A phenylalanine on a surface loop marks the site on this target, a Flavobacterium protein of the 4'-phosphopantetheinyl transferase superfamily. It sits among aromatic and aliphatic side chains, with lysines and arginines nearby, and the starting design, an 83-residue minibinder, meets this surface mainly with its second and third helices. All structures and effects on binding described here come from computational prediction, with none measured at the bench.

The target sequence is: MIGNDIVDLALAKKQSNWRRKGYLEKIFTQQEQHLINNTQNPNLMVWNLWSRKEAAYKIYNRETSIRAFIPLQLECSYESENIGTVSCRGFEYFTKTVLSEDFVYTIAVSQQDLFKTIAAIVIEDKIIKVDGIPFLENQNSSFKRVVSITHHGRFWKGIALKFEY

The starting binder is: MDFSKISREEFLEELLKLVVENGVYIDNVDMDDEDAAEALAKKAIEEYKEEIEDVKEENPDDPGAEKEYLWQVVVDMINFFKY

Co-folded model of the target and the binder:
């Protein structure tokens, strides 16, 4: 299974005040708060960790059919600004993050080997939902490729598995 | 919206509209389930009760401060589910 999340950093700055009382304590674990408080760019760390939680949550939601506000249960293990894992309720997800001046973009997978089987998709690609899970529509209805789509502000990103799900 | 000029009941109505319009639910309930949207709003109020009381105590001359805080909490919850 796959998930992704993009954060438009300019839009996130307008939409969210993560310095608001209670924000960090309700969303980030004590270890994650330590990372945020001990970096030269706390704003970028906040959105880096957020995008990892969101990308992993998409996998958790799709695999379990559970929809819940559980950011504290999505625990990031921060290996670097580009790589880490997320633990959630006994499951582990693997993350890769791309940083730029304008966005933070995270891809999550349920298994490491899936990173090599991901292909980008475009906004014009046809998407169908089966039991709330998005798939690429194809002319041969006998098989489906799992997708994950994320949109925030200026940015749209879609990914699909190269192989049938 | 001017949070200092609306009643508590008016604020809660607007908050529920916000949740319903964005299709956010606590559990796997139908998008048309207004009970699930109400439960999300009530959970947010309960979870942030101490922070809301602190905001009230720190801003005694601003009756909109607590409403603004809760509104931003619900926006954060919605954004968590939207992507």
């Amino acid at each position: 299974m796959i998930g992704n999340d993009i954060v438009d950093l300019a839009l996130a700055k307008k939409q969210s005040n993560w310095r608001r009382k209670g924000y960090l304590e309700k969303i980030f674990t004590q270890q994650e708060q330590h990372l945020i408080n001990n970096t030269q760019n706390p704003n970028l760390m906040v959105w880096n960790l957020w995008s990892r939680k969101e990308a992993a949550y998409k996998i958790y939601n799709r695999e379990t059919s559970i929809r819940a506000f559980i950011p504290l249960q999505l625990e990031c293990s921060y290996e670097s600004e580009n790589i880490g894992t997320v633990s959630c309720r006994g499951f582990e997800y693997f993350t890769k993050t791309v940083l730029s001046e304008d966005f933070v973009y995270t891809i999550a997978v349920s298994q490491q080997d899936l990173f090599k089987t991901i292909a980008a998709i475009v906004i014009e690609d046809k998407i169908i939902k089966v039991d709330g899970i998005p798939f690429l529509e194809n002319q041969n209805s006998s098989f489906k490729r799992v997708v994950s789509i994320t949109h925030h502000g200026r940015f749209w990103k879609g990914i699909a598995l190269k192989f049938e799900y | 919206m001017d949070f200092s000029k609306i009643s508590r009941e008016e604020f809660l109505e607007e908050l529920l509209k916000l949740v319903v319009e964005n299709g956010v639910y606590i559990d796997n309930v139908d998008m048309d389930d207004e009970d699930a949207a109400e439960a999300l709003a009530k959970k947010a109020i309960e979870e942030y009760k101490e922070e809301i009381e602190d905001v009230k105590e720190e801003n005694p001359d601003d009756p909109g401060a607590e409403k603004e805080y809760l509104w931003q909490v619900v926006v954060d919850m919605i954004n968590f589910f939207k992507y």

That phenylalanine is the target's Phe69, and binder residues Met77, Phe80 and Phe81 gather around it from helix 3. Acidic residues on helix 2 pair with the target's Lys21 and Lys26. Each variant makes one edit to the best design so far, the incumbent, and is judged against it.

Changing Tyr69 to Phe, in the binder's helix 3, leaves the ranking about the same. The tyrosine lies against the target's Arg20 and Lys21 and hydrogen bonds to the Lys21 backbone, whereas phenylalanine keeps only the packing with Lys21. The hydroxyl's bond seems to be worth little, and the starting design remains the incumbent.

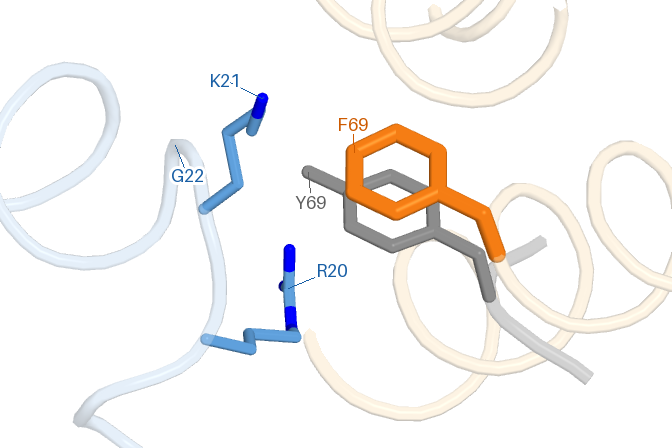
Tyr69 to Phe, with the old side chain in gray, the new one in orange and target residues Arg20, Lys21 and Gly22 in blue. Throughout, dashed lines are the polar contacts of just the one model drawn; a bond that most other predictions lack is treated as absent in the text.

Phe80 to Leu, farther along helix 3, ranks worse. The phenylalanine occupies a pocket formed by the target's Trp50, Glu54, Tyr57, Phe69, Pro71 and Leu74, and with leucine the binder can no longer be placed reliably. Leucine is still hydrophobic, so the likely loss is the size and flat face of the ring. Phe80 stays.

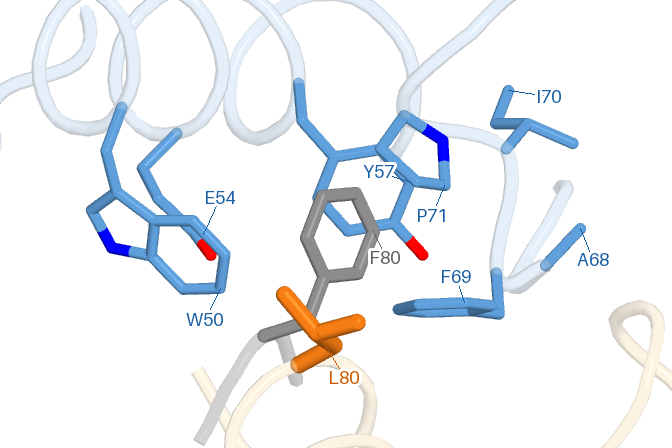
Phe80 to Leu, laid onto the earlier design's pose, among target residues including Trp50, Tyr57, Phe69 and Pro71.

With Ala36 to Leu, in helix 2, the design ranks better. Neither residue has a lasting contact with the target, and the differences appear elsewhere. Binder Val75 now packs against target Gln15 and Asn79 hydrogen bonds to it, while Tyr83 leaves the target's Lys58 and His152 for Ile149. Leucine may alter how the binder's own helices settle together, though the contacts do not establish that. This variant becomes the incumbent.

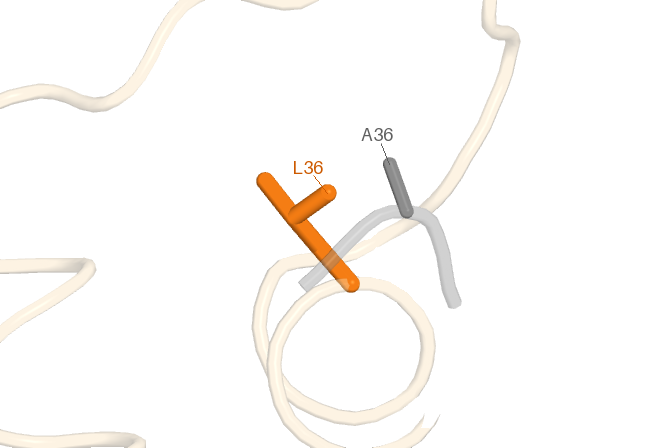
Ala36 to Leu, with the old binder laid onto the new pose and no target residue near enough to draw.

Phe80 to Trp ranks better and is carried forward. The indole keeps the phenylalanine's partners in the pocket and also reaches the target's Lys53 and Ile70. Its ring NH donates a hydrogen bond to the backbone of target Ala68, which phenylalanine cannot do, and its own backbone bonds to Glu54. A larger ring with a polar anchor appears to fill this pocket more completely. Nearby, binder Gln72 gains contacts with the target's Gln15 and Ser16, while Phe81 loses touch with Tyr57.

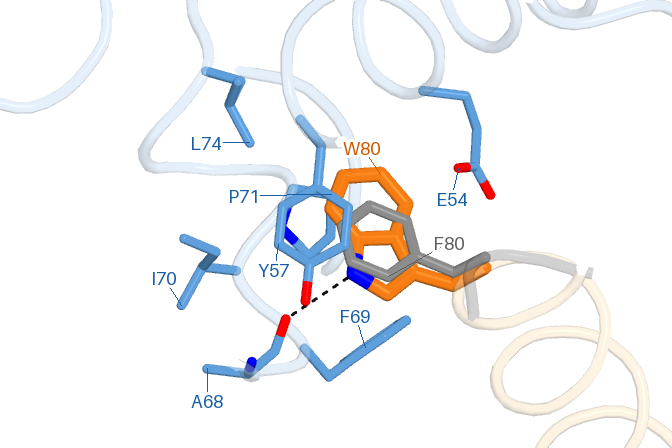
Phe80 to Trp, with target residues including Glu54, Tyr57, Ala68, Phe69 and Ile70.

Asp27 to Gln, in the loop after helix 1, makes no real difference to the ranking. In the incumbent, the aspartate forms salt bridges with the target's Arg62 and Lys129, and its backbone bonds to Arg67. The neutral glutamine only brushes Lys58, Asn61, Arg62 and Gly132. Those charge pairs apparently contribute little, perhaps because water competes for them, and the edit is not kept.

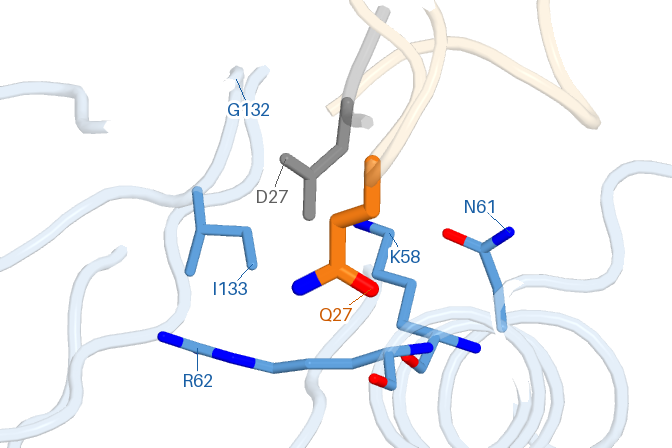
Asp27 to Gln, with the old binder laid onto the new pose, near target residues Lys58, Asn61, Arg62 and Gly132.

At the binder's C terminus, Tyr83 to His ranks level with the incumbent. Tyrosine rests against the target's Lys129 and Ile149, and the smaller histidine gives these up while bonding through its backbone to Lys58. The chain end seems to have more than one comparable resting place. Tyr83 is retained.

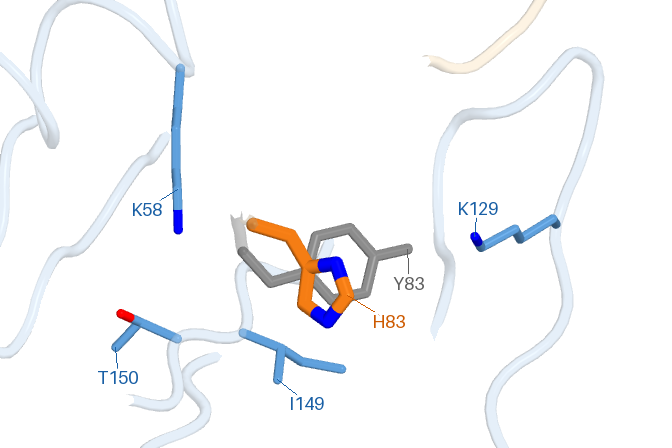
Tyr83 to His, beside target residues Lys58, Lys129, Ile149 and Thr150.

Met77 to Leu, in helix 3, ranks better. Both side chains lie against target Phe69, but leucine is less flexible and well suited to a helix, so it may offer the ring a steadier surface. Elsewhere, binder Tyr25 meets target Arg67, Asn28 and Lys82 bond to the backbones of the target's Ser65 and His151 respectively, and Tyr83 lets go of Ile149. The gain could be local or spread over these shifts. Leu77 joins the incumbent.

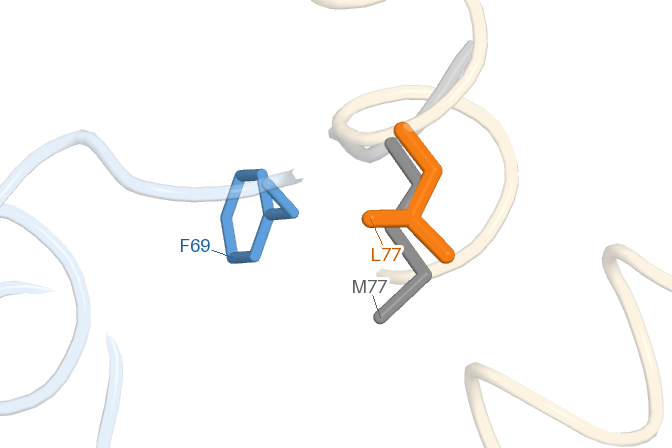
Met77 to Leu, next to the target's Phe69.

Taking the same position from Leu77 to Arg gives a variant that ranks worse. Arginine still reaches target Phe69, while binder Tyr83 loses a contact with target Gly132. Compared with methionine or leucine, arginine brings a charge to a nonpolar contact on an already basic surface, which probably accounts for the cost. The leucine stays.

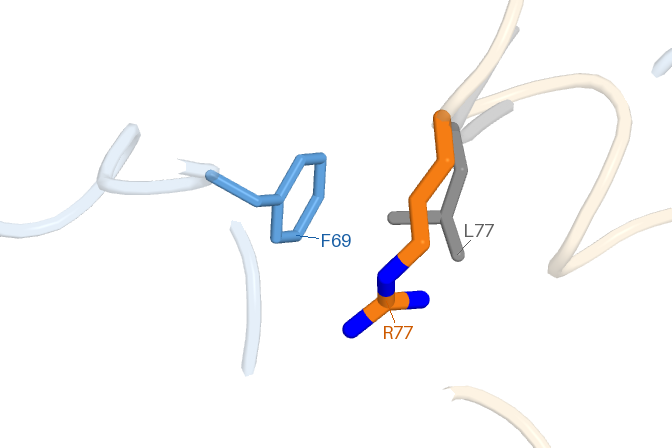
Leu77 to Arg, with the target's Phe69 alongside.

Asp76 to Gly, one residue earlier in helix 3, ranks far worse. The aspartate makes a salt bridge with target Arg20, hydrogen bonds to Ser16 and leans on Tyr23. With glycine, the prediction finds no dependable arrangement of the complex. Glycine both removes the side chain and tends to loosen a helix, and this variant cannot separate those effects. Asp76 is kept.

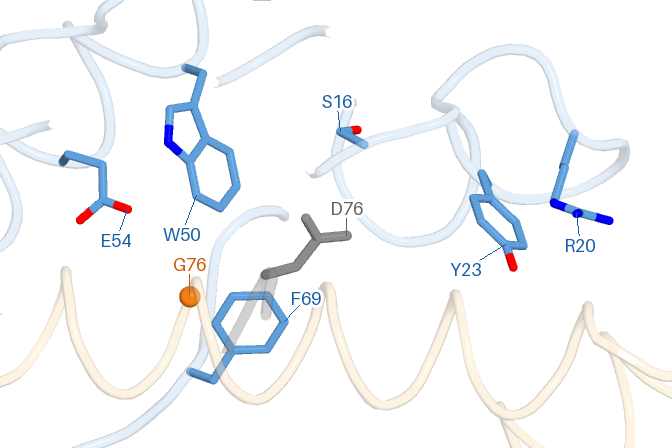
Asp76 to Gly, with target residues including Ser16, Arg20 and Tyr23.

In the loop after helix 1, Asn28 to Leu ranks worse and is dropped. The asparagine's amide hydrogen bonds to the backbone of target Ser65, while leucine cannot make that bond and finds no stable partner. Binder Tyr25, Asp54 and Tyr83 also lose their respective contacts with the target's Arg67, Lys21 and Gly132, so the penalty may reflect a wider shift as well as the missing bond.

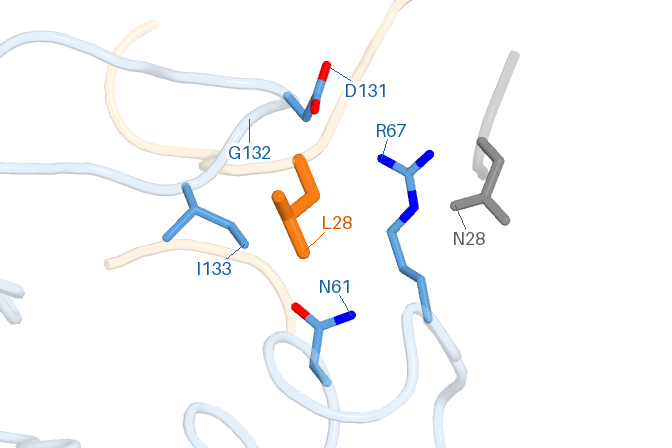
Asn28 to Leu, with the old binder laid onto the new pose, near target residues Asn61, Arg67, Asp131 and Gly132.

The variant carrying Trp80 to Lys ranks far worse. The tryptophan is enclosed by the target's Trp50, Tyr57, Phe69 and their neighbours, and with lysine the binder's position becomes uncertain. A thin, charged chain presumably cannot replace the ring's surface, and it would bring a positive charge close to target Lys53. The incumbent is unchanged.

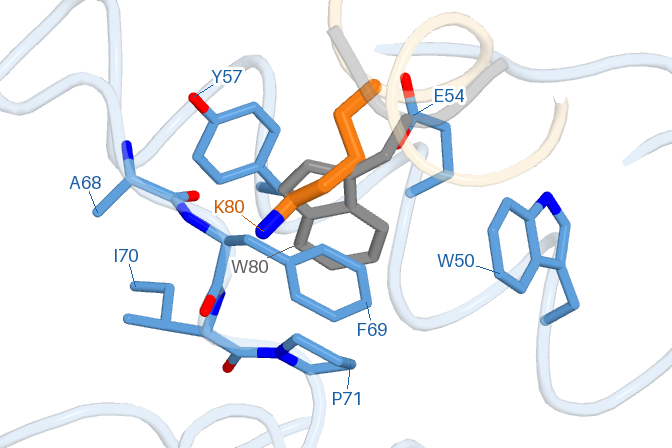
Trp80 to Lys, laid onto the earlier design's pose, among target residues including Trp50, Glu54, Tyr57 and Phe69.

Trp80 to Met also ranks far worse. Methionine does sit in the pocket, touching the target's Trp50, Glu54, Phe69 and Pro71, but it misses Lys53, Tyr57, Ile70 and Leu74 and makes no bond to Ala68. Together with the leucine and lysine variants, this suggests that the pocket needs a broad aromatic ring and that hydrophobicity alone falls short. Trp80 remains.

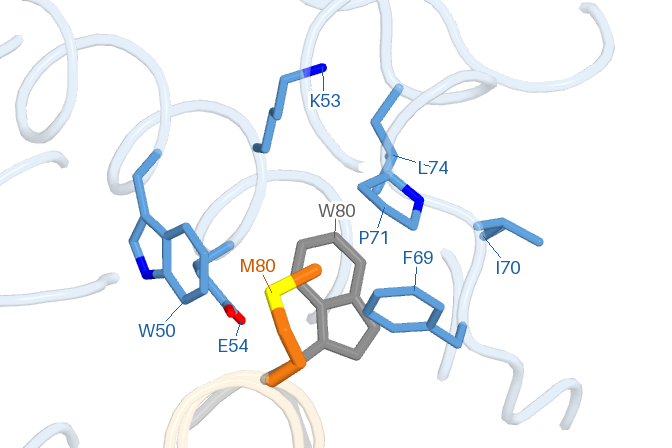
Trp80 to Met, with target residues including Trp50, Glu54, Phe69, Pro71 and Leu74.

Next door in helix 3, Phe81 to His ranks worse. Phenylalanine covers the target's Ala68 and Phe69, whereas histidine holds only Ala68, and binder Tyr83 again parts from target Gly132. The smaller, more polar ring is probably a poorer match for this nonpolar stretch of loop, and the edit is discarded.

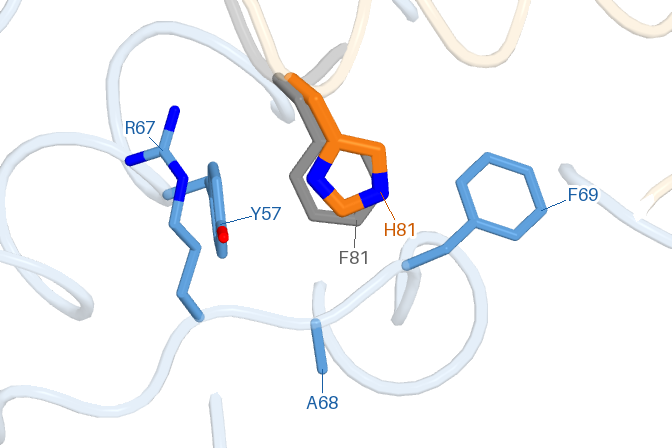
Phe81 to His, beside target residues Tyr57, Arg67, Ala68 and Phe69.

Val73 to Ala, also in helix 3, ranks better and becomes the incumbent. Either side chain only grazes target Arg20, so the local contacts do not explain the gain. Elsewhere, binder Tyr25 moves from target Arg67 to His151, Glu47 reaches target Phe69, and Tyr83 regains Ile149. The hydrogen bonds from binder Asn28 to Ser65 and from Asp76 to Ser16 disappear. Alanine favors a helix more than the beta-branched valine does, which may help helix 3 seat itself.

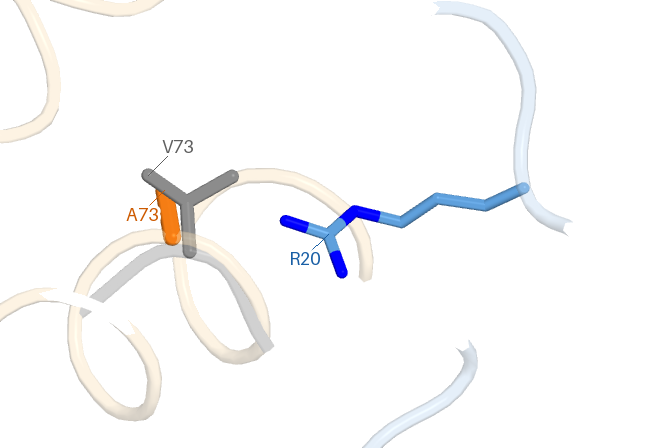
Val73 to Ala, near the target's Arg20.

Asp54 to Glu, in helix 2, leaves the ranking essentially where it is. The aspartate scarcely reaches target Lys21, while the longer glutamate lies against it and forms a salt bridge. The new pair brings no evident gain in predicted binding, perhaps because binder Glu58 already engages that lysine. Asp54 stays.

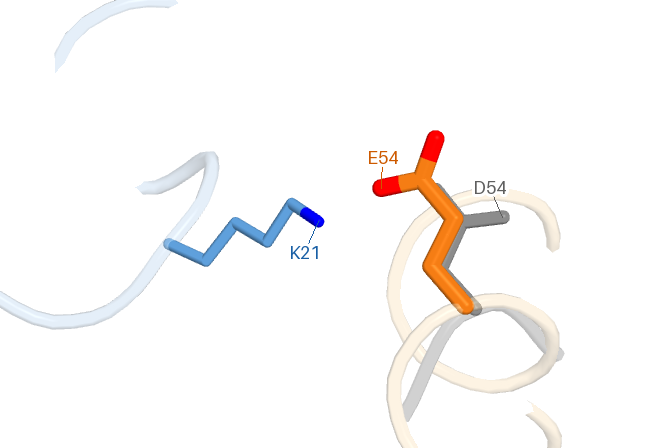
Asp54 to Glu, with the target's Lys21.

Asp35 to Leu, early in helix 2, ranks about the same. Neither side chain engages the target consistently. Binder Tyr25 loses target His151 and Asp27 loses its backbone bond to Arg67 at no apparent cost, which again suggests that this edge of the interface carries little weight. The edit is not adopted.

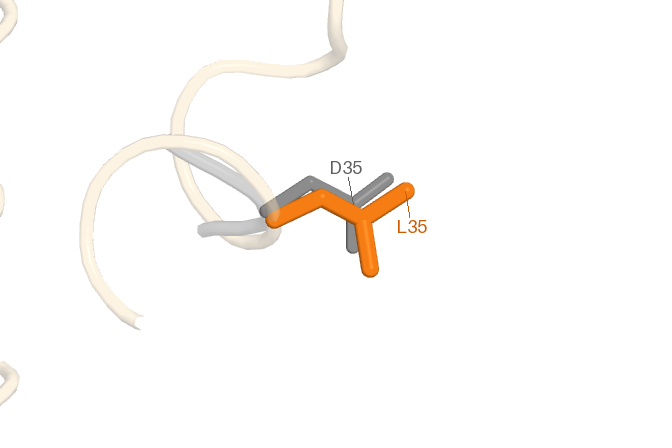
Asp35 to Leu, with no target residue close enough to be shown.

Met31 to Glu, in the loop before helix 2, ranks on a par with the incumbent and is set aside. The position has no regular partner on the target before or after. Binder Tyr25 trades the target's His151 for Arg67, Asp131 and Gly132, while Asp27 and Tyr83 lose their holds on Arg67 and Ile149. These peripheral arrangements look roughly interchangeable.

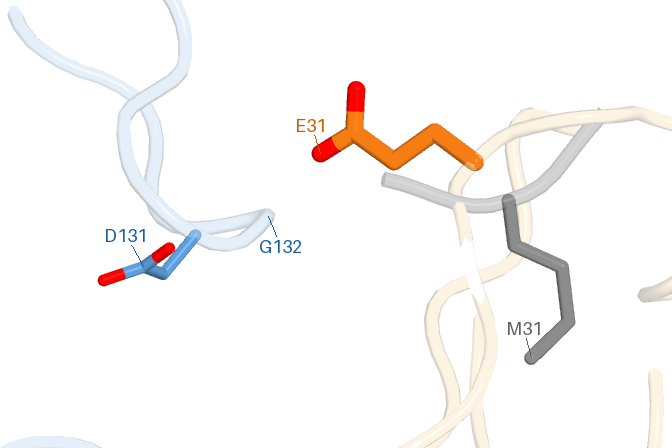
Met31 to Glu, with target residues Asp131 and Gly132.

With Glu51 to Tyr, in helix 2, the ranking hardly moves. The glutamate's salt bridge with target Lys26 gives way to ring packing against Lys21 and Gly22, and binder Tyr25 makes the same move as in the previous variant. One modest surface contact seems to substitute for another, and Glu51 is retained.

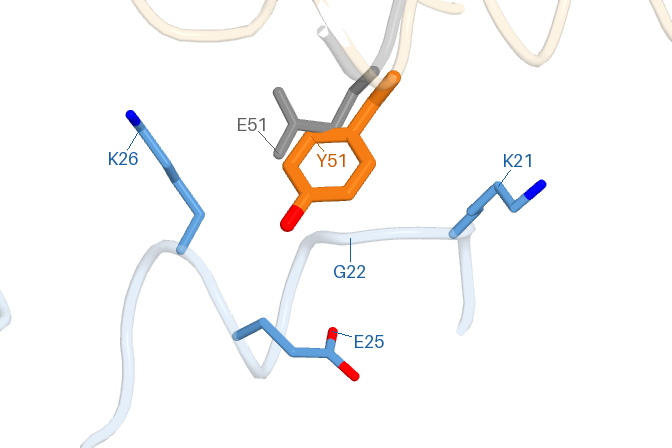
Glu51 to Tyr, near target residues Lys21, Gly22, Glu25 and Lys26.

The best design overall combines Ala36 to Leu, Val73 to Ala, Met77 to Leu and Phe80 to Trp. It ranks far better than the start, and its interface is predicted with confidence.

Its sequence is: MDFSKISREEFLEELLKLVVENGVYIDNVDMDDEDLAEALAKKAIEEYKEEIEDVKEENPDDPGAEKEYLWQAVVDLINWFKY

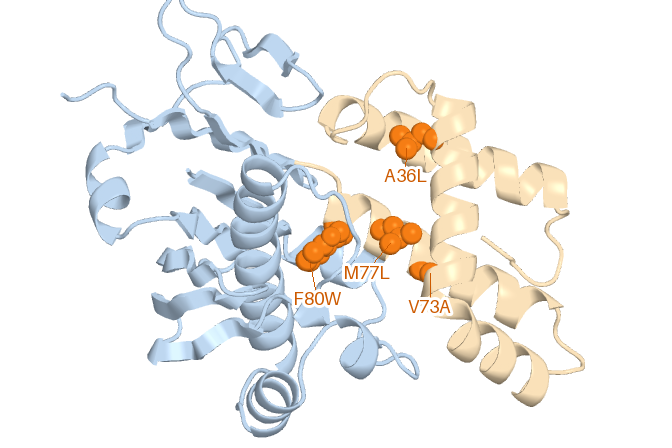
The final complex, with the target in pale blue, the binder in pale orange and the side chains that differ from the start as orange spheres.

The predictions favor a binder whose helix 3 fits closely around the target's Phe69 and the adjoining pocket. Binder position 80 needs a large aromatic side chain, and the best tried is tryptophan, which packs among the target's Trp50, Tyr57 and Pro71 and bonds to the Ala68 backbone. Position 77 does best with leucine against Phe69, and position 81 prefers phenylalanine to histidine. Beside this nonpolar core, the favored design keeps Asp76 paired with target Arg20. Ala73 and Leu36 improve predicted binding with little or no direct contact, possibly through the binder's own fold.

The changes to avoid are a nonaromatic residue at 80, arginine at 77, a more polar ring at 81, glycine at 76 and leucine in place of Asn28. Around the rim, at binder positions 27, 51, 54, 69 and 83, the salt bridges and hydrogen bonds gained or lost make little difference, so the predictions favor attention to the shape and chemistry of the helix 3 face first.